The starting design was a 67-residue minibinder directed at an HTH tetR-type domain-containing protein from Lachnospiraceae.

Target: MPRQGLTKDAVVKTAARLVEEQGYDHLSLHKLADRLNIKPASLYTHIKGIDELYSSLGHLALSQLSDEMLHAATGKKPKDALRAIAFSYRDYAKRNPEMYRIIMKVPHSNLEDLVEKGRDVKSILFELLSQYTKEKAKVIYYSRYYHSLLHGFVSLETAGFFDDGFSLEESLSNIVDDFIRQLENS

Starting design: MSDIEDYRFESYTRLAEAYAEIIDNGGELPWEAPDSAFFKLLKRRLSEVYDLLTEEQKELYDELYGD

The binder laid two helices and their connecting loop against the target. Its first helix ran past target Asp67, His71 and Thr74, its loop met the target loop from Thr74 to Lys77, and its second helix faced target Leu70, Asp120 and Ile124. All structures and binding effects here are a model's predictions, presumably reasonable but never measured.

## Mutant 1: position 32

The swap p.Glu32Phe was predicted to weaken binding sharply. Binder Glu32, in the loop, had hydrogen-bonded to the backbone of target Gly75. A phenyl ring cannot replace that bond, which may be why the model found no reliable placement for this mutant.

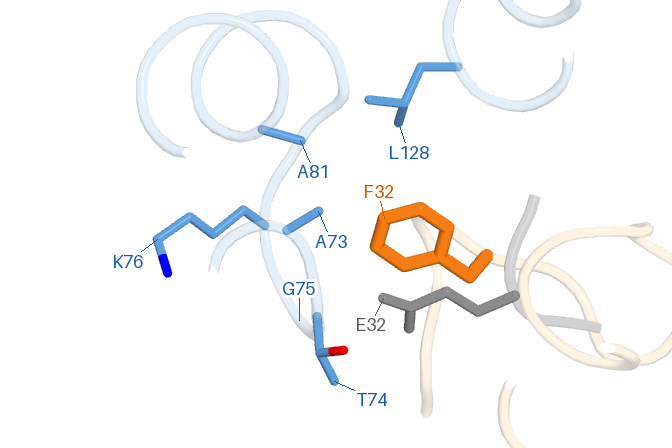
The p.Glu32Phe swap near target Thr74, Gly75 and Lys76, with the old side chain gray, the new one orange and target residues blue. In every panel, a dashed line is a polar contact in that particular model; the text follows the consensus of the predictions, so the two can differ.

## Mutant 2: position 44

With p.Arg44Gln, binding was predicted to weaken. On the second helix, binder Arg44 had formed a salt bridge with target Asp120, despite lying near the like-charged Lys117. Neutral glutamine held no lasting contact, and binder Leu15 also left target Leu70. The bridge was apparently worth more than relief from the repulsion.

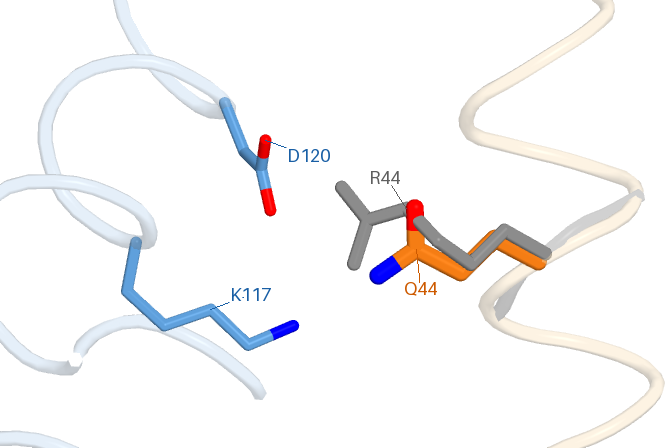
The p.Arg44Gln swap beside target Lys117 and Asp120.

## Mutant 3: position 32

The swap p.Glu32Arg was predicted to weaken binding greatly. The model could not settle on a binding arrangement. Arginine, like phenylalanine, cannot accept a hydrogen bond through its side chain, suggesting that target Gly75 needed an acceptor opposite it.

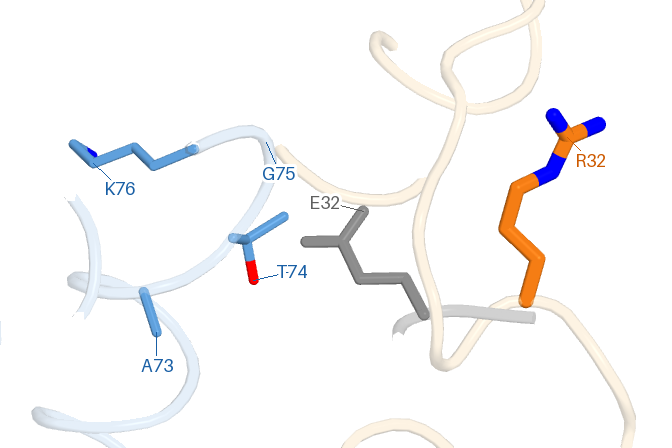
The p.Glu32Arg swap, overlaid on the earlier design's pose, near target Ala73 to Lys76.

## Mutant 4: position 29

Introducing p.Leu29Tyr was predicted to strengthen binding, and this mutant became the running best. Like the leucine, binder Tyr29 rested along target Gly75, Lys76 and Lys77, but it added a hydrogen bond to the Lys77 backbone. A broad ring with a polar tip plausibly suited this exposed loop. Binder Pro30 also reached target Gln131, although binder Trp31 lost its hold on target Ala73, Lys76 and Ala81.

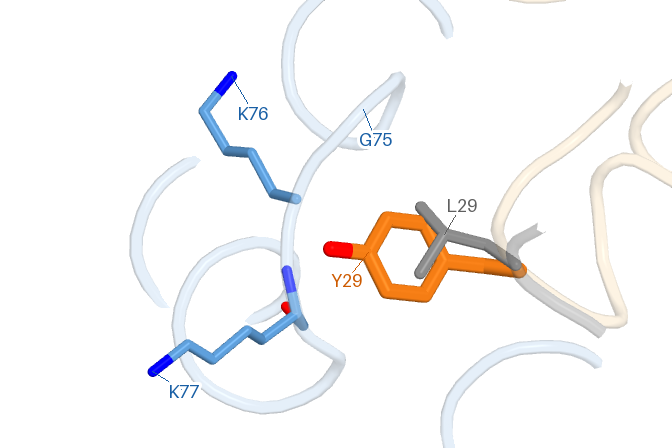
The p.Leu29Tyr swap against target Gly75, Lys76 and Lys77.

## Mutant 5: position 30

For p.Pro30Phe, the prediction was much weaker binding. Binder Pro30 had leaned on target Gln131, which phenylalanine only grazed, and binder Ala37 lost a backbone hydrogen bond to target Glu127. Proline restricts the backbone, so it may have held the loop in shape.

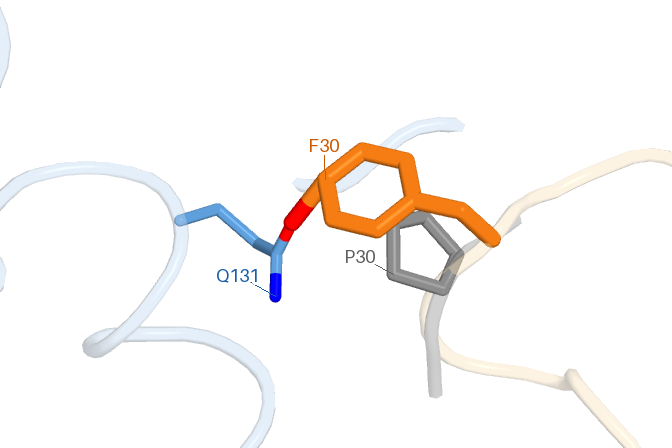
The p.Pro30Phe swap next to target Gln131.

## Mutant 6: positions 15, 18 and 44

Together, p.Leu15Ile + p.Ala18Pro + p.Arg44Met were predicted to weaken binding severely, leaving no dependable pose. Binder Leu15 had touched target Asp67 and Leu70, and binder Ala18 had met target Thr74. Proline can disrupt a helix, isoleucine branches close to the backbone, and methionine cannot form the bridge to target Asp120. Any of these could have contributed.

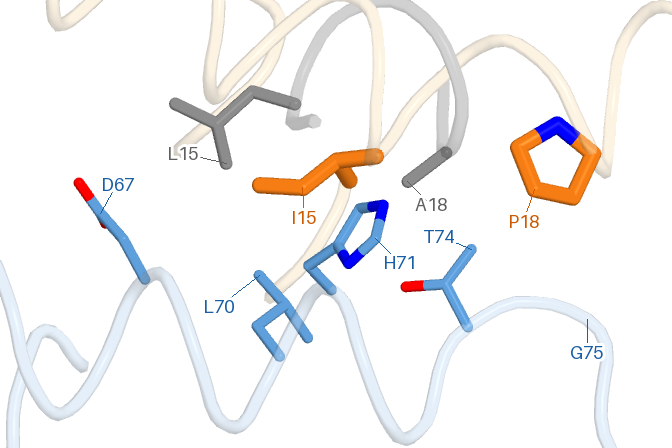
The p.Leu15Ile and p.Ala18Pro swaps near target Asp67, Leu70, His71 and Thr74.

## Mutant 7: position 17

The swap p.Glu17His was predicted to weaken binding considerably. Binder Glu17, on the first helix, had hydrogen-bonded to target His71, whereas histidine found no stable partner. Binder Tyr29 also lost its bond to target Lys77, while binder Trp31 regained some packing. The carboxylate was probably the better match for the target's imidazole ring.

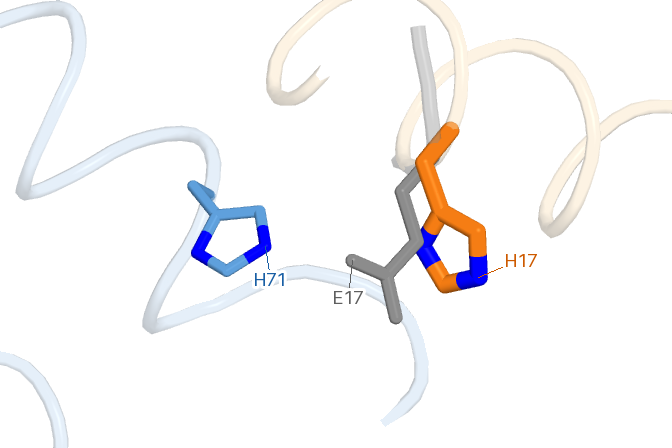
The p.Glu17His swap opposite target His71.

## Mutant 8: positions 15, 30 and 31

Binding was predicted to weaken drastically with p.Leu15Tyr + p.Pro30His + p.Trp31Tyr. Binder Trp31 had nestled among target Pro78, Glu127, Leu128 and Gln131, but this mutant could not be placed with confidence. It also added bulk near target Leu70 and removed the loop's Pro30, so no single swap could be blamed.

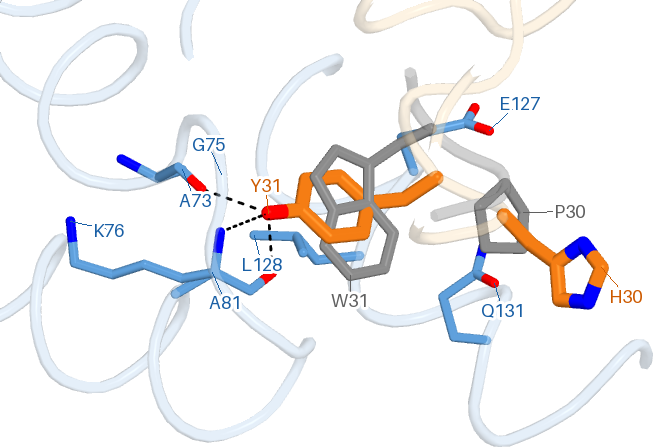
The p.Trp31Tyr and p.Pro30His swaps near target Lys76, Glu127, Leu128 and Gln131.

## Mutant 9: positions 6 and 29

The pair p.Asp6Glu + p.Tyr29Trp was predicted to weaken binding markedly. Binder Asp6 had formed a salt bridge with target Lys13, which the longer glutamate did not keep. Binder Trp29 extended to target Pro78 and bonded to the backbone of Lys76 instead of Lys77, while binder Ser11 lost its bond to target Asp67. The added ring surface seemingly did not offset the losses.

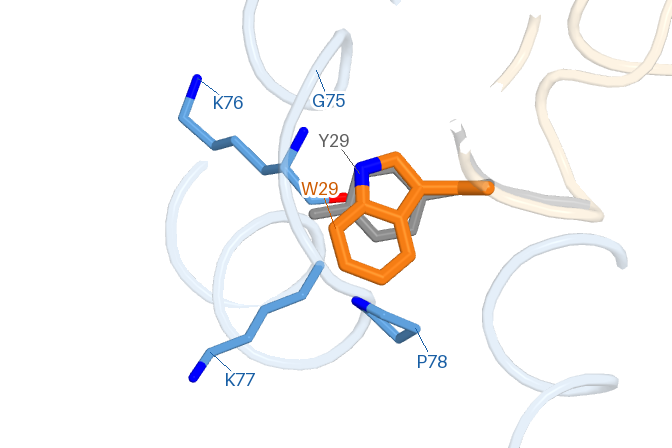
The p.Tyr29Trp swap along target Gly75 to Pro78.

## Mutant 10: positions 44 and 45

Combining p.Arg44His + p.Arg45Met was predicted to weaken binding heavily, and no trustworthy complex emerged. Binder Arg44 and Arg45 had paired with target Asp120 and Asp67, respectively. Removing both charges probably left the second helix poorly anchored.

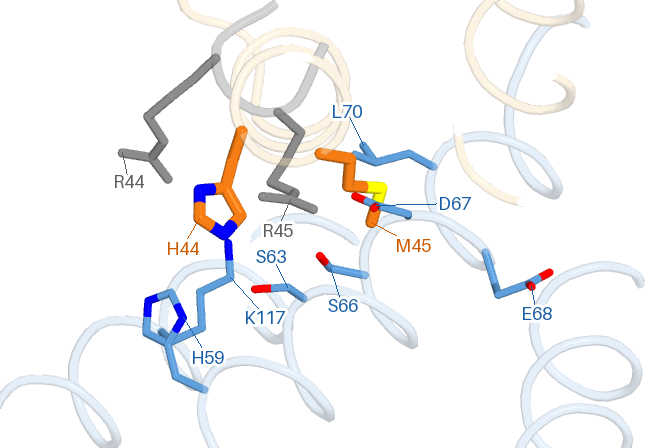
The p.Arg44His and p.Arg45Met swaps, overlaid on the earlier design's pose, near target Asp67, Leu70 and Lys117.

## Mutant 11: positions 11, 22 and 32

Far weaker binding was predicted for p.Ser11Glu + p.Ile22Val + p.Glu32Leu. Binder Glu11 traded serine's hydrogen bond with target Asp67 for a salt bridge with target Lys13. The shorter Val22 scarcely reached target Thr74, and Leu32 touched target Gly75 without bonding to it. This fitted the earlier results at position 32, though the swaps' effects were inseparable.

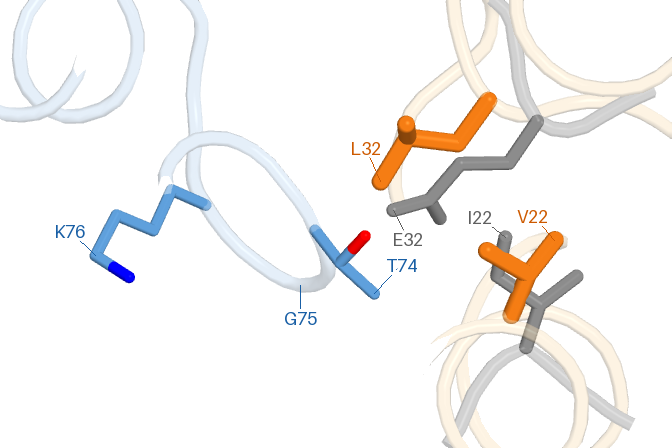
The p.Glu32Leu and p.Ile22Val swaps near target Thr74, Gly75 and Lys76.

## Mutant 12: positions 38 and 49

The swaps p.Phe38Asn + p.Val49Lys were predicted to weaken binding substantially. Binder Phe38, on the second helix, had covered target Leu70, Ala73, Ile124 and Glu127, and asparagine retained only Glu127. Binder Lys49 gained a salt bridge to target Asp67, while binder Asp6 lost its own to target Lys13. Uncovering the hydrophobic patch was a likely cost.

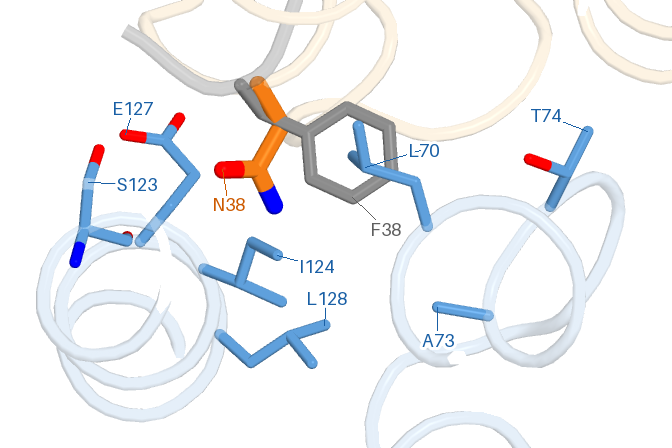
The p.Phe38Asn swap facing target Leu70, Ala73, Ile124 and Glu127.

## Mutant 13: positions 7 and 31

The pair p.Tyr7Ser + p.Trp31Tyr was predicted to strengthen binding and became the running best. Binder Ser7 gave up tyrosine's contact with target Gln64. Binder Tyr31 kept the tryptophan's packing partners and added hydrogen bonds to the backbones of target Ala73 and Lys76, although binder Tyr29 lost its bond to target Lys77. The new hydroxyl offered a plausible explanation, but neither swap was tested alone. Tyr31 had also appeared in mutant 8, whose trouble may therefore have lain in its other swaps.

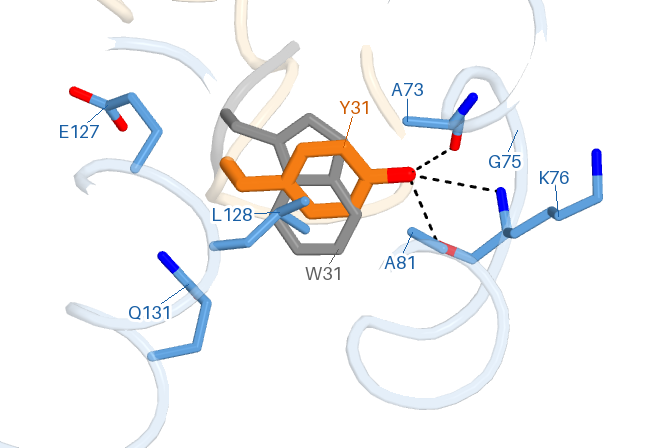
The p.Trp31Tyr swap among target Ala73, Lys76, Glu127, Leu128 and Gln131.

## Mutant 14: position 51

The swap p.Asp51Asn was predicted to leave binding essentially unchanged and was not kept. Neither side chain at this position on the binder's second helix engaged the target persistently, so its charge presumably mattered little.

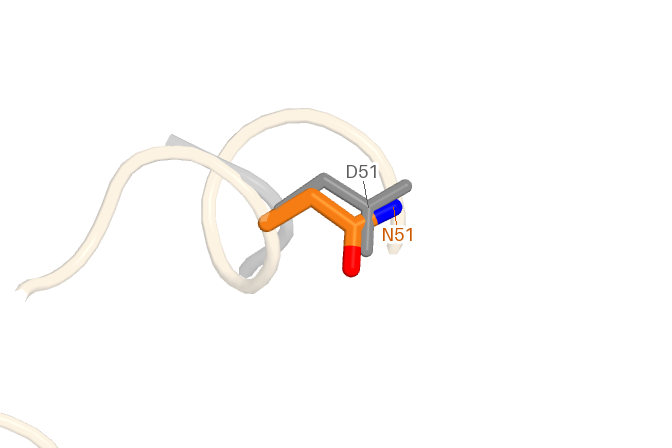
The p.Asp51Asn swap, with no target residue close enough to be drawn.

## Mutant 15: positions 8, 14 and 37

Together, p.Arg8Thr + p.Arg14Ile + p.Ala37Pro were predicted to strengthen binding, giving a new running best. Binder Thr8 replaced a salt bridge to target Asp9 with a hydrogen bond to target Lys13. Binder Ile14 gave up a bridge to target Glu68 but lay against Asp67, Glu68 and His71, and binder Ala18 now touched His71 too. Binder Pro37 stayed against target Glu127 without alanine's backbone hydrogen bond. Closer packing and less positive charge near target Lys13 and Arg95 may have helped, but the credit could not be divided.

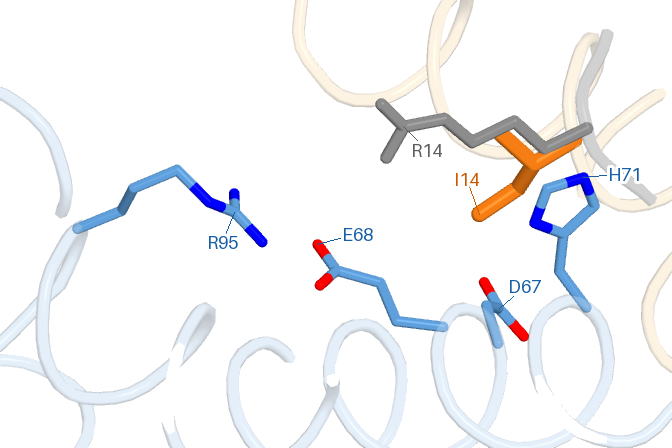
The p.Arg14Ile swap near target Asp67, Glu68, His71 and Arg95.

## Mutant 16: positions 22 and 44

With p.Ile22Val + p.Arg44Gln, binding was predicted to weaken greatly. Binder Val22 only brushed target Thr74 and Gly75, and Gln44 again lost the bridge to target Asp120. The binder shifted, drawing its Glu21 away from target Thr74 and its Tyr29 away from target Gly75 and Lys76. The glutamine had been unfavorable alone, and the shorter valine may have added to the loss.

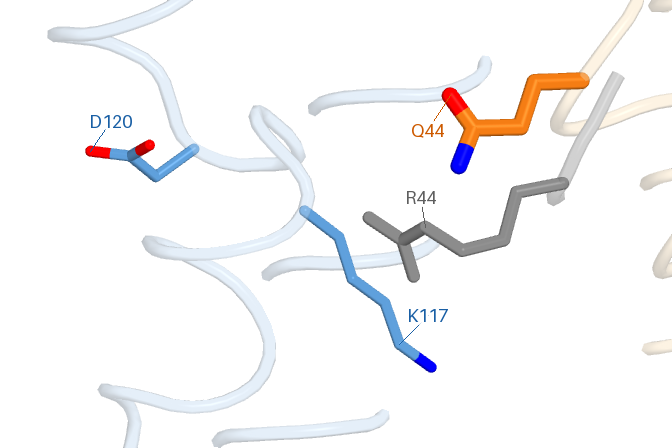
The p.Arg44Gln swap beside target Lys117 and Asp120.

## What the target wants

The best design overall was mutant 15, carrying p.Tyr7Ser + p.Arg8Thr + p.Arg14Ile + p.Leu29Tyr + p.Trp31Tyr + p.Ala37Pro. It was predicted to bind far more strongly than the start, with a confidently modelled interface.

Final design: MSDIEDSTFESYTILAEAYAEIIDNGGEYPYEAPDSPFFKLLKRRLSEVYDLLTEEQKELYDELYGD

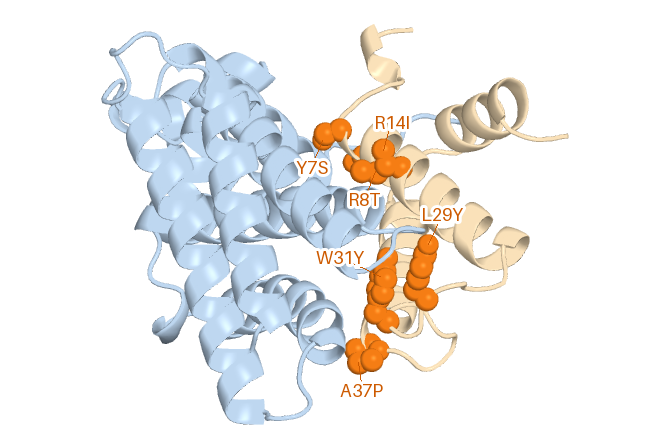
The final complex, with the target pale blue, the binder pale orange and side chains that differ from the start as orange spheres.

The predictions favor a binder that grips the target's loop with rings and hydrogen bonds: tyrosine at binder position 29, glutamate at 32 for the Gly75 backbone, and probably tyrosine at 31, with Pro30 between the rings. On the first helix, they favor Glu17 opposite target His71 and, less certainly, Ile14 and Ile22 for packing. On the second, they favor a large hydrophobic residue such as Phe38 over target Leu70 and Ile124, with Arg44 and probably Arg45 facing target Asp120 and Asp67.

They disfavor removing the charge at binder position 44, or replacing Glu17, Pro30 or Glu32 with the residues tried. Grouped swaps also caution against shrinking positions 22 or 38, altering Leu15, or putting proline in the middle of the first helix.